Mutating a nanobody against a molecular chaperone from Bacilli

The target, a molecular chaperone from Bacilli or possibly one domain of it: MKINITKLGLRKKSAEVKTTVGVVEKAQNLQIQLLKSDAVDFTNDDPLAVLETQKKMVQGLLQFMIDIFKLSDKEVEKIKSTLDFTDFQNFMAYVLFRFQGMSDEDWETVTKQQTEESADPKESN

The starting nanobody (VHH): EVQLVESGGGLVQPGGSLRLSCAASGFGSFFTATIGWVRRAPGKGEELVAYITLLILYTDYADSVKGRFTISADISKNTAYLQMNSLRVEDTAVYYCAKVDYEDPTRLTHWGQGTLVTVSS

Backbone model:
């Protein structure tokens, strides 16, 4: 599977990722962990517990990215120091979407469809 | 601090369309959230009309709006949308955006201020 990694700000613009059983299992485990960590808002009042859960989520996302793209320590430090957190989250959403069997075209269609369909209230006058 | 801000409400004739927006800020991670739209009509309780679990792009709708309303999101803008088509007088309500518990959609938090939708000739 070829993944566009231009947003990481590295010299490589794409990465070839083998979708082995182990890689797919890692992607599925991460998705389950992320959904469970989101539930902490509904089950825990302790702000420290919420922050620790969010920190573990970010670490999990980073480790998954390192593992599947086989990033060096130098590349990881560059990403950590230069990539905006919102851009990092958007990139990881794209990567996980691709691991669901979706194409780059599928991602563009979903994102583009959500942004192209504008209902102007003035049209209903 | 987590905030959800609704916009896009207004007055529309029956059969018309509106698009509601829910702008999110202060989330630790928006793309892992479940975002929903809840409406409250005068003298009625709350109805969860639609929700989207962003990480897996799962959507669900109340029977009353299926085929007419579409929920979507733009993760890059931290924004969820509700496209409301073929509007009816009974769709008149204040529409709220909220964070929804994926495991129990009856649990809602971080309610927005609401946006009024009036469907009237």
């Amino acid at each position: 599977m070829k993944i566009n990694i231009t947003k990481l700000g590295l010299r490589k613009k794409s990465a070839e990722v083998k979708t082995t059983v182990g890689v797919v299992e890692k992607a599925q485990n991460l998705q389950i962990q992320l959904l469970k960590s989101d539930a902490v808002d509904f089950t825990n009042d302790d702000p420290l517990a919420v922050l620790e859960t969010q920190k573990k989520m970010v670490q999990g996302l980073l480790q998954f990215m390192i593992d599947i793209f086989k990033l060096s320590d130098k590349e990881v430090e560059k990403i950590k120091s230069t990539l905006d957190f919102t851009d990092f989250q958007n990139f990881m959403a794209y990567v996980l979407f691709r691991f669901q069997g979706m194409s780059d075209e599928d991602w563009e269609t979903v994102t583009k469809q959500q942004t192209e369909e504008s209902a102007d209230p003035k049209e209903s006058n | 601090e987590v905030q959800l801000v609704e916009s896009g409400g207004g007055l529309v004739q029956p059969g018309g369309s509106l698009r509601l927006s829910c702008a999110a800020s202060g989330f630790g991670s928006f793309f892992t959230a479940t975002i929903g739209w809840v409406r409250r009509a005068p003298g009625k309780g709350e109805e969860l009309v639609a929700y989207i679990t962003l990480l897996i792009l799962y959507t669900d709708y109340a029977d009353s709006v299926k085929g007419r309303f579409t929920i979507s999101a733009d993760i890059s803008k931290n924004t969820a949308y509700l496209q409301m088509n073929s509007l009816r007088v009974e769709d008149t309500a204040v529409y709220y955006c909220a964070k929804v518990d994926y495991e129990d959609p009856t649990r809602l938090t971080h309610w927005g201020q609401g946006t009024l939708v009036t469907v009237s000739s």

The site is largely helical. At the start, the binder's CDR1 loop lies against target Leu34, Met57, Leu61, Gln89 and Ala93, while CDR2 meets a stretch including target Leu35, Phe97 and Gln100. CDR3 covers target Phe42, and its Lys99 forms salt bridges with target Asp38 and Asp41.

Every structure and binding outcome here is a computed prediction, with nothing measured. Numbering is sequential along each chain rather than by an antibody scheme. Mutations are always in the binder, and each candidate is built from and compared with the baseline, the best design so far.

1. So if I introduce p.Thr34Arg/p.Asp101Leu, does binding go down? Yes, it is predicted to drop sharply, and the baseline stays. Thr34 in CDR1 only grazes target Asp38, while Asp101 in CDR3 rests on target Phe42. The candidate cannot be placed reliably on the target. Arginine might suit the nearby acid, but its bulk may be hard to accommodate.

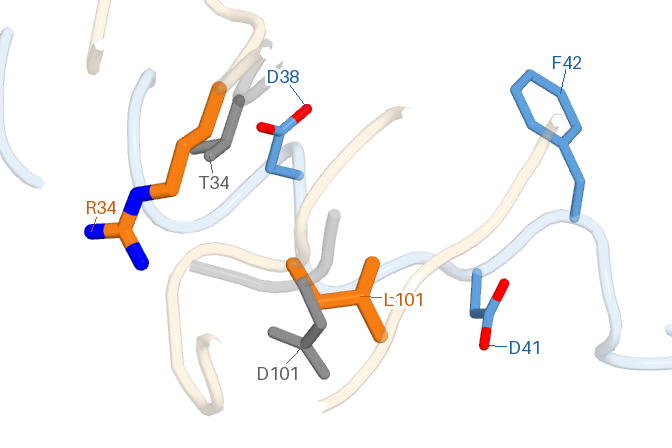
Close-up of p.Thr34Arg/p.Asp101Leu with target Asp38, Asp41 and Phe42, showing old side chains in gray, new ones in orange and target residues in blue. Dashes in these pictures mark polar contacts in a single prediction; some don't hold up in repeat predictions, and the text doesn't count them.

2. I'm worried p.Phe31Thr/p.Tyr102Trp might wreck binding. Should I be? Yes, binding is predicted to worsen greatly, so neither is kept. Phe31 in CDR1 nestles against target Leu34, Leu61, Gln89 and Ala93, whereas Tyr102 in CDR3 just brushes target Leu35. No dependable complex emerges. Small, polar threonine probably cannot cover that mostly hydrophobic patch, though the tryptophan may also contribute.

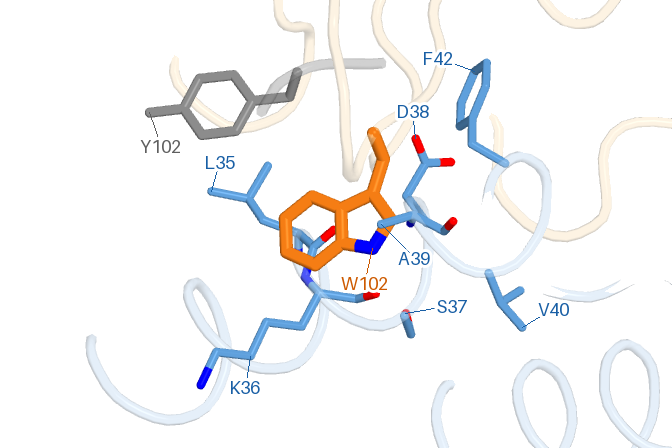
The p.Tyr102Trp mutation, overlaid on the baseline pose, near target Leu35, Asp38, Ala39 and Phe42.

3. Does p.Phe30Tyr/p.Phe31His improve binding, or is it a liability? It's a severe predicted liability and is discarded. In CDR1, Phe30 hardly reaches target Gln89, while Phe31 occupies the leucine-lined patch. The candidate finds no convincing position. Histidine keeps a ring but makes it polar, which suggests that hydrophobicity matters here, although the tyrosine's effect cannot be separated.

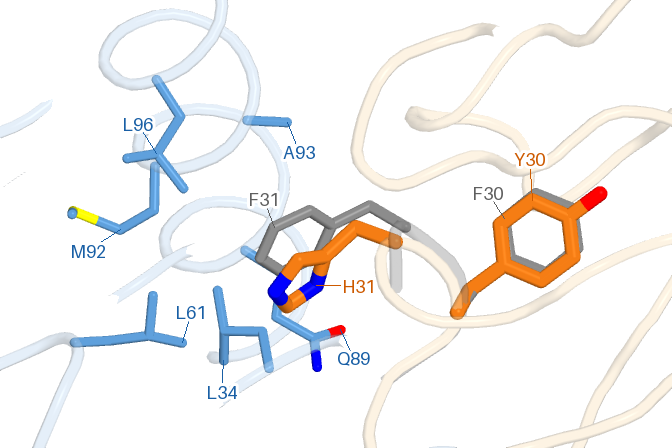
The p.Phe30Tyr/p.Phe31His pair, overlaid on the baseline pose, near target Leu34, Leu61, Gln89 and Ala93.

4. If I introduce p.Ile56Leu/p.Arg107Lys, does binding go down? Yes, predicted binding drops, and the baseline stands. Ile56 in CDR2 skims target Gln100, and Arg107 in CDR3 skims target Phe42 and Thr43. Both swaps are conservative, yet the binder's placement becomes uncertain. Such faint contacts do not explain the loss.

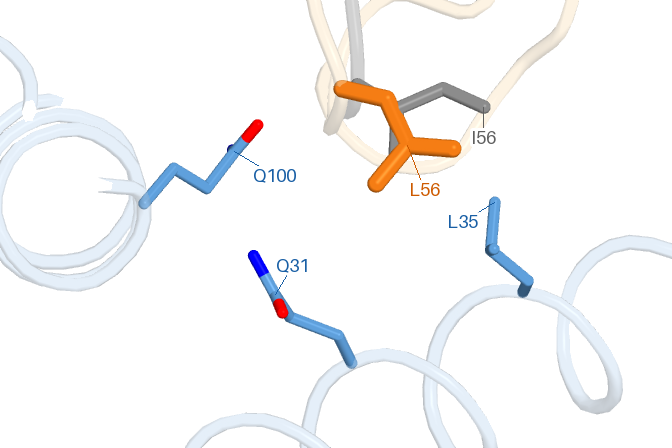
The p.Ile56Leu mutation with target Gln31, Leu35 and Gln100.

5. Should I worry that p.Phe31Ala/p.Arg107Phe might wreck binding? Yes, binding is expected to be far weaker, so both are dropped. Alanine removes the ring lying against target Leu34, Leu61, Gln89 and Ala93, while phenylalanine removes a charge near target Phe42. No trustworthy arrangement remains. Lost CDR1 packing is a plausible cause, but either mutation could contribute.

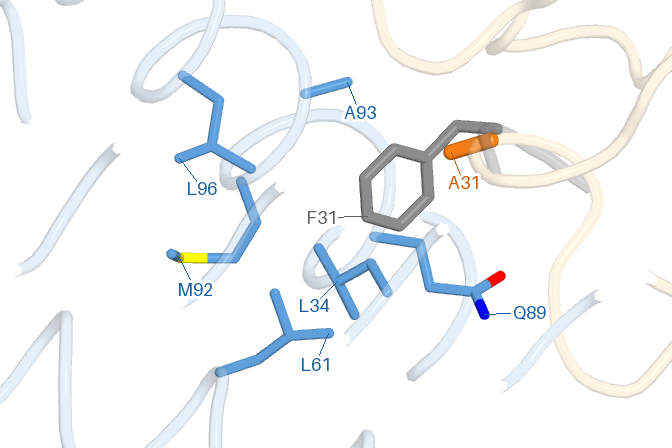
The p.Phe31Ala mutation, overlaid on the baseline pose, near target Leu34, Leu61, Gln89 and Ala93.

6. Does p.Ile56Leu/p.Asp101Leu improve binding, or is it a liability? Neither; it is predicted to be about neutral and is not adopted. Leu56 now meets target Leu35, and Leu101 touches target Ala39 as well as Phe42, while binder Lys99 loses its packing against target Asp41. Since both leucines are tolerated here, binder Arg34 and Lys107 become the likelier culprits in candidates 1 and 4.

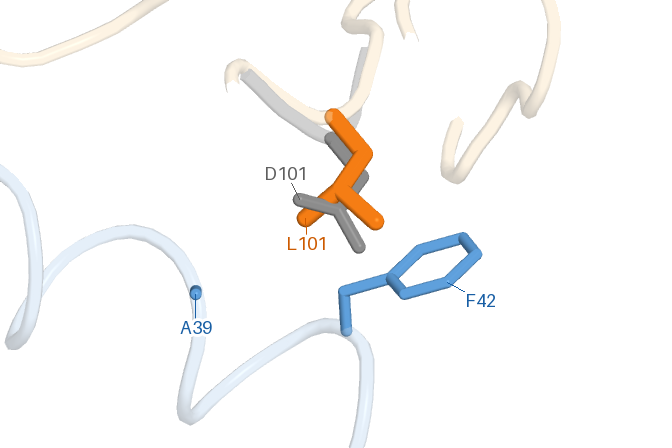
The p.Asp101Leu mutation with target Ala39 and Phe42.

7. So if I introduce p.Gly28Phe/p.Leu57Asn, does binding go down? No, predicted binding goes up, and this becomes the baseline. Phe28 in CDR1 keeps glycine's backbone hydrogen bond to target Gln89 and adds a ring against target Gln54, Met57, Val58 and Phe85. In CDR2, Asn57 gives up leucine's packing against target Phe97 and Val110, and binder Lys99 loses its salt bridge to target Asp41. Covering a fresh, largely hydrophobic patch probably outweighs those losses.

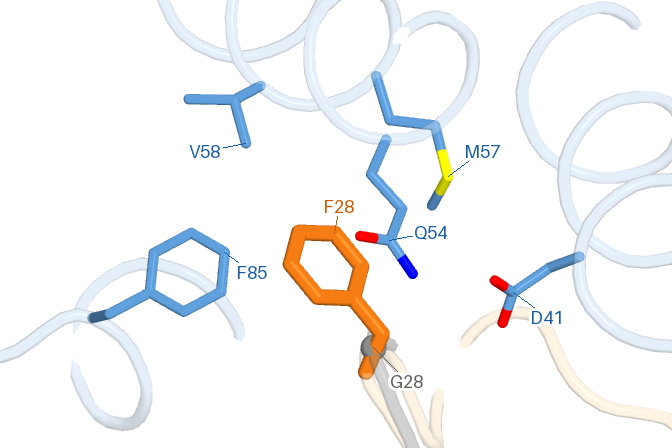
The p.Gly28Phe mutation with target Gln54, Met57, Val58 and Phe85.

8. I'm worried p.Thr53Ile/p.Tyr102Ile might wreck binding. Should I be? No, the pair is expected to enhance it, and both are carried forward. Ile53 in CDR2 presses against target Leu35, which threonine scarcely reaches, and Ile102 keeps tyrosine's contact with the same residue. Branched hydrocarbon side chains plausibly suit this leucine. Binder Lys99 also regains its salt bridge to target Asp41 and hydrogen bonds to the backbone of target Asp38.

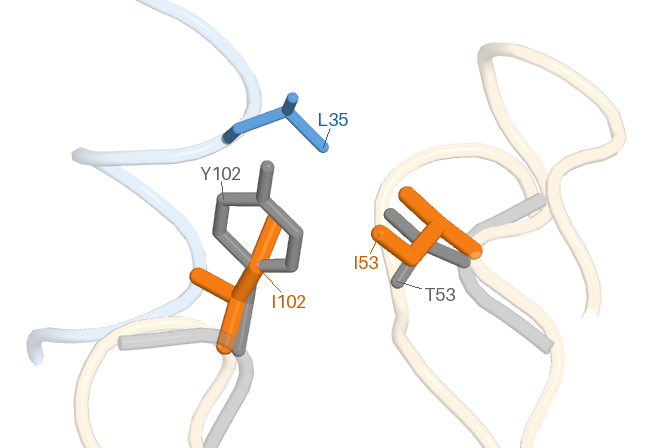
The p.Thr53Ile/p.Tyr102Ile pair with target Leu35.

9. Does p.Phe31Val/p.Asp101Glu improve binding, or is it a liability? It's a major predicted liability, leaving the baseline unchanged. Phe31 sits against target Leu61, Gln89 and Ala93, and Asp101 against target Phe42, but the candidate has no credible fit. Valine is hydrophobic yet short, so the patch may need a ring's reach too, assuming the longer glutamate is not responsible.

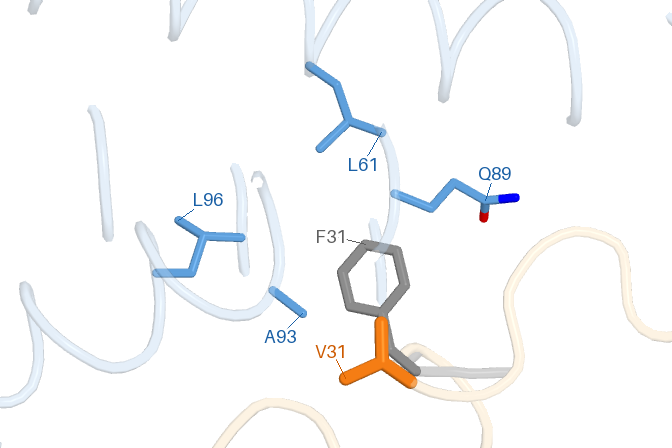
The p.Phe31Val mutation, overlaid on the baseline pose, near target Leu61, Gln89, Ala93 and Leu96.

10. If I introduce p.Phe28Val/p.Arg107Leu, does binding go down? Yes, computed binding falls steeply, and neither is kept. Val28 retains target Gln54 and the backbone bond to target Gln89, but no longer reaches target Met57, Val58 or Phe85. Leu107 makes no lasting contact, and binder Ile53 leaves target Leu35. Valine looks too small for the patch, though losing the arginine may also count.

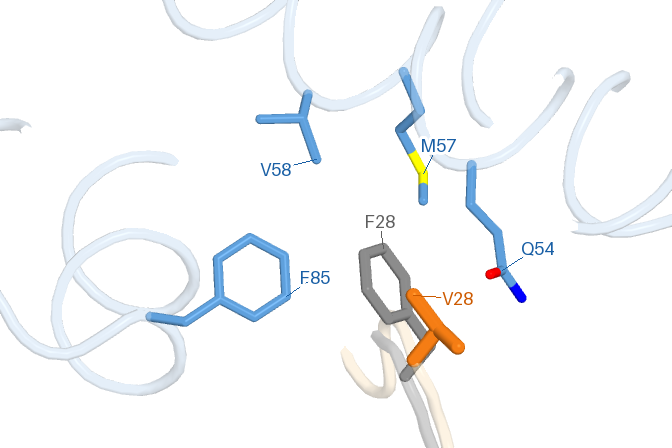
The p.Phe28Val mutation with target Gln54, Met57, Val58 and Phe85.

11. Should I worry that p.Phe28Ser/p.Thr109Met might wreck binding? Yes, it is predicted to worsen greatly, so the baseline stays. Ser28 loses the ring's contacts, and Met109 in CDR3 loses threonine's contact with target Phe42. The binder shifts, breaking its hydrogen bond from Ser29 to target Gln89 and its salt bridge from Lys99 to target Asp41. The replaced residues may therefore help hold it in position.

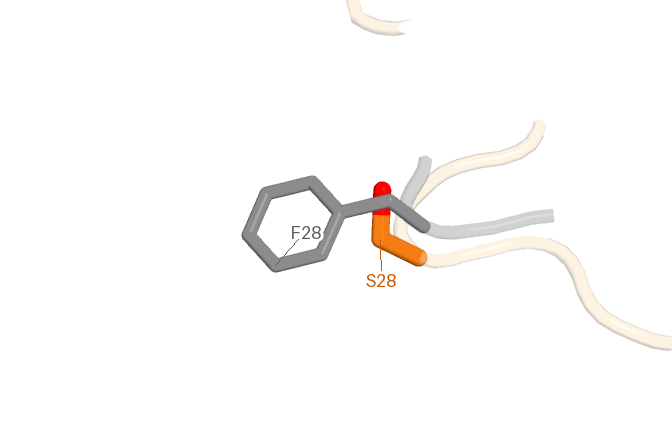
The p.Phe28Ser mutation, with the old binder overlaid on the new pose and no target residue close enough to draw.

12. Does p.Phe28Gln/p.Leu108Trp improve binding, or is it a liability? It's a large predicted liability and is set aside. Phe28 covers the patch around target Val58, while Leu108 in CDR3 merely grazes target Phe42. The new complex is too uncertain to read. Glutamine has length but no flat nonpolar face, which may be the problem, as may tryptophan's bulk.

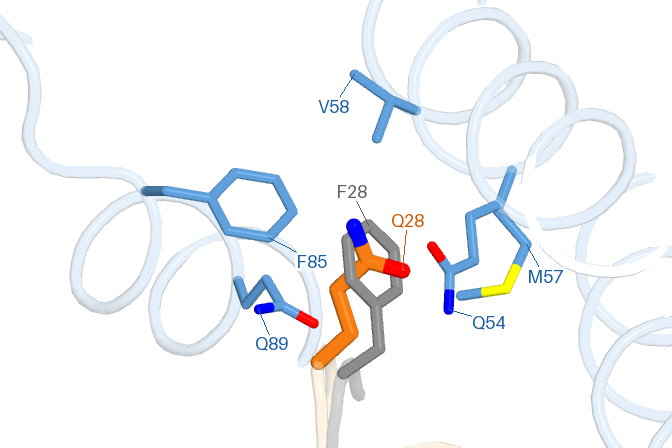
The p.Phe28Gln mutation, overlaid on the baseline pose, near target Gln54, Met57, Val58 and Phe85.

13. So if I introduce p.Ile53Gln/p.Asn57Thr, does binding go down? No, predicted binding holds roughly steady, and the baseline is retained. Gln53 still lies against target Leu35. Where Asn57 only brushes target Val110, Thr57 meets target Phe97 and hydrogen bonds to target Gln100. Binder Ile56 gains contact with target Leu35 as binder Ile102 loses it, so gains and losses may cancel.

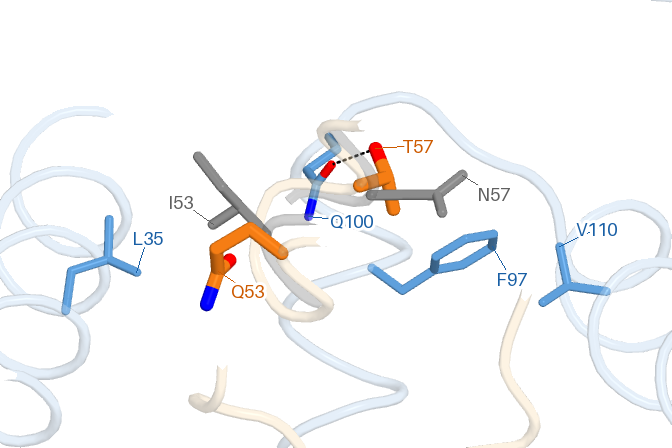
The p.Ile53Gln/p.Asn57Thr pair with target Leu35, Phe97, Gln100 and Val110.

14. I'm worried p.Ile56Asn/p.Asp101Met might wreck binding. Should I be? No, it seems to leave modelled binding alone, and is not adopted. Asn56 loosens isoleucine's contact with target Gln100, while Met101 trades target Phe42 for Ala39 and Thr43. Binder Val2 and Phe27 pick up target Phe42, perhaps offsetting the bonds that binder Lys99 loses to target Asp41 and the Asp38 backbone.

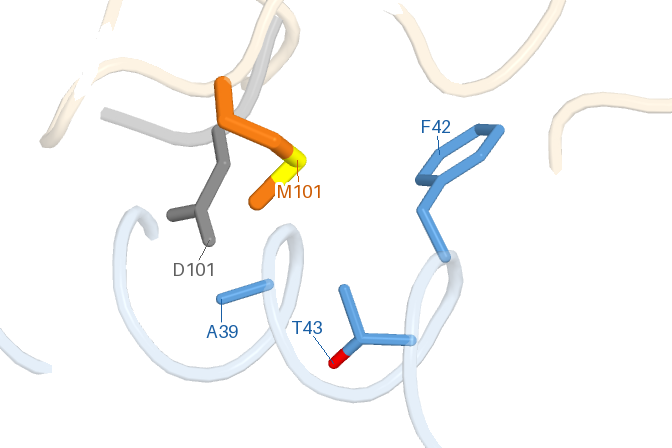
The p.Asp101Met mutation with target Ala39, Phe42 and Thr43.

15. Does p.Thr32Arg/p.Arg107Phe improve binding, or is it a liability? It's a predicted liability and is discarded. Arg32 in CDR1 keeps threonine's contact with target Leu34, adds target Asp38 and Met57, hydrogen bonds to target Ser37 and pairs with target Asp41. However, binder Lys99 loses its own bridge to that acid, and Phe107 finds no stable partner. Arginine may simply displace lysine, so extra contacts need not mean a net gain.

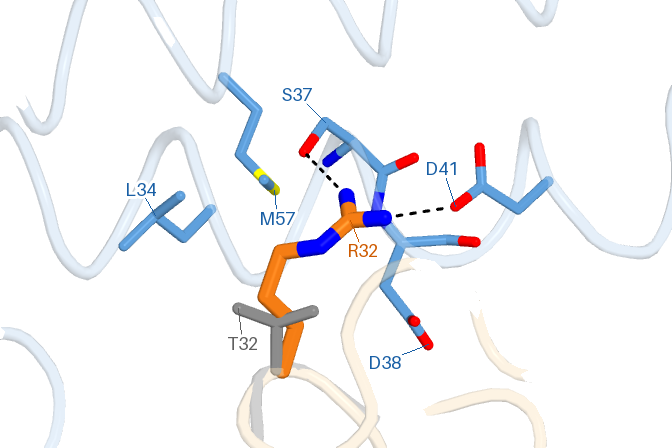
The p.Thr32Arg mutation with target Leu34, Ser37, Asp38, Asp41 and Met57.

16. If I introduce p.Ser29Asn/p.Leu55Asp, does binding go down? Yes, it is predicted to plunge, and the baseline stands. Ser29 hydrogen bonds to target Gln89, while Leu55 in CDR2 lies among target Gln31, Leu34 and Leu35, its backbone bonded to target Gln100. The candidate has no reliable placement. Burying a charge beside leucines is probably costly, and asparagine may also disturb serine's bond.

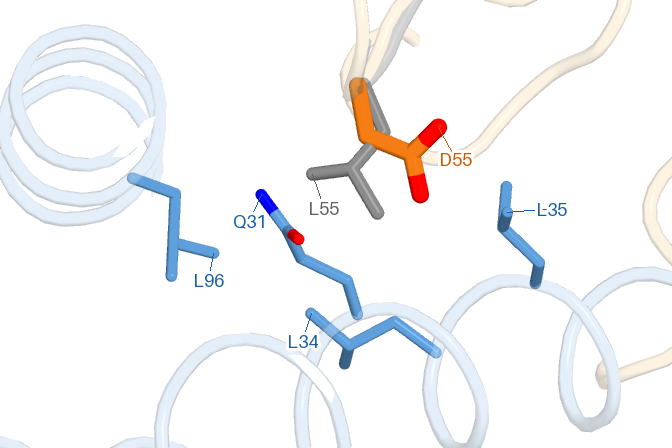
The p.Leu55Asp mutation, overlaid on the baseline pose, near target Gln31, Leu34, Leu35 and Leu96.

17. Should I worry that p.Leu54Trp/p.Ile102Val might wreck binding? No, it is predicted to enhance it, and both join the baseline. Leu54 in CDR2 has no consistent contact, whereas Trp54 reaches target Ala93, Phe97 and Trp107. Val102 stays on target Leu35, and binder Leu55 gains target Leu96 and a backbone hydrogen bond to target Gln31. The broad indole meeting an aromatic patch is the likeliest explanation, though it is not tested alone.

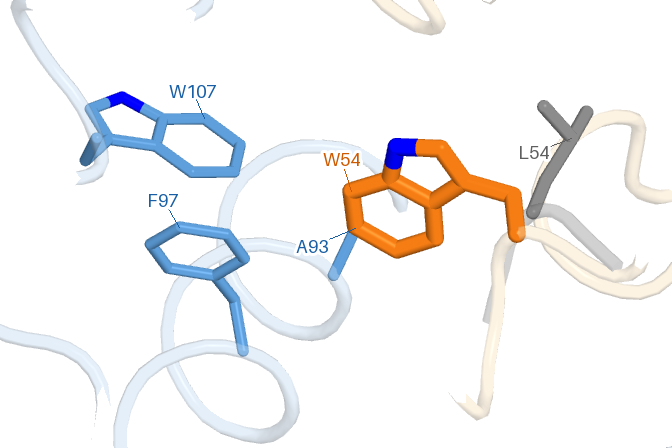
The p.Leu54Trp mutation with target Ala93, Phe97 and Trp107.

18. Does p.Ser29Thr/p.Phe31His improve binding, or is it a liability? It's a severe predicted liability, so neither is kept. Ser29 bonds to target Gln89, and Phe31 rests on target Gln89 and Ala93. With both replaced, no convincing complex forms. As in candidate 3, a polar ring seems a poor substitute, although threonine's extra methyl group could also interfere.

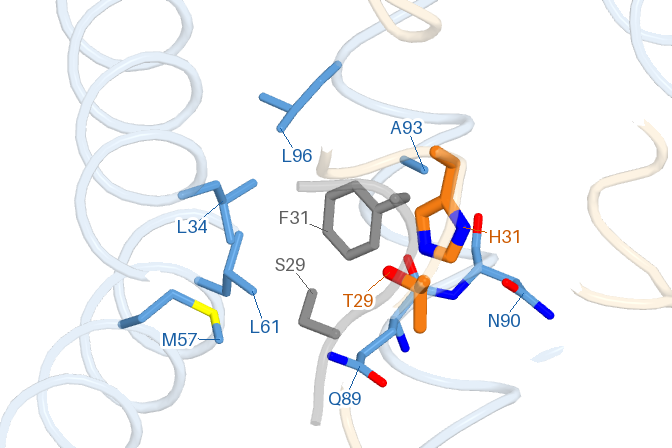
The p.Ser29Thr/p.Phe31His pair with target Leu34, Met57, Leu61, Gln89 and Ala93.

The best design is candidate 17, which carries p.Gly28Phe/p.Thr53Ile/p.Leu54Trp/p.Leu57Asn/p.Tyr102Val relative to the start. It is predicted to bind far better than the starting nanobody, with a confidently modelled interface.

Its sequence: EVQLVESGGGLVQPGGSLRLSCAASGFFSFFTATIGWVRRAPGKGEELVAYIIWLINYTDYADSVKGRFTISADISKNTAYLQMNSLRVEDTAVYYCAKVDVEDPTRLTHWGQGTLVTVSS

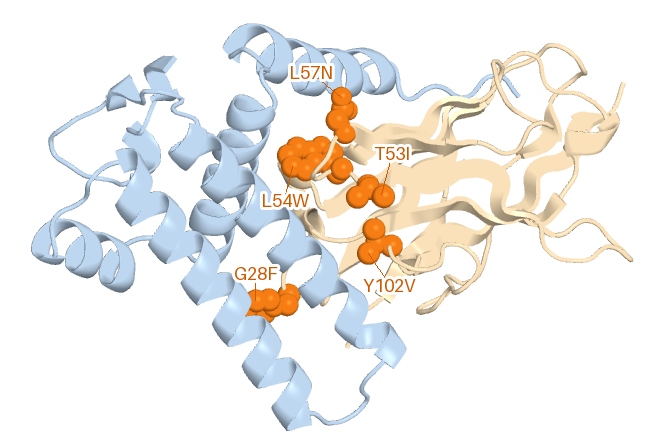
The whole final complex, with the target pale blue, the binder pale orange and side chains that differ from the start as orange spheres.

What does this target want from a binder? The predictions favor large hydrophobic rings: Phe28 against target Gln54, Val58 and Phe85, Phe31 against target Gln89 and Ala93, and Trp54 against target Phe97 and Trp107. They also favor aliphatic side chains at binder positions 53, 55 and 102 around target Leu35. Binder Ser29 supplies a hydrogen bond to target Gln89, and binder Lys99 a positive charge for target Asp38 and Asp41. Binder positions 53, 56, 57 and 101 appear to accept some variety.

The predictions disfavor smaller or polar replacements for binder Phe28 and Phe31, and more tentatively an acid at binder position 55, arginine at 32 or 34, and replacing Arg107, which ends up against target Phe42. Because the mutations come in pairs, each single-position preference remains an inference.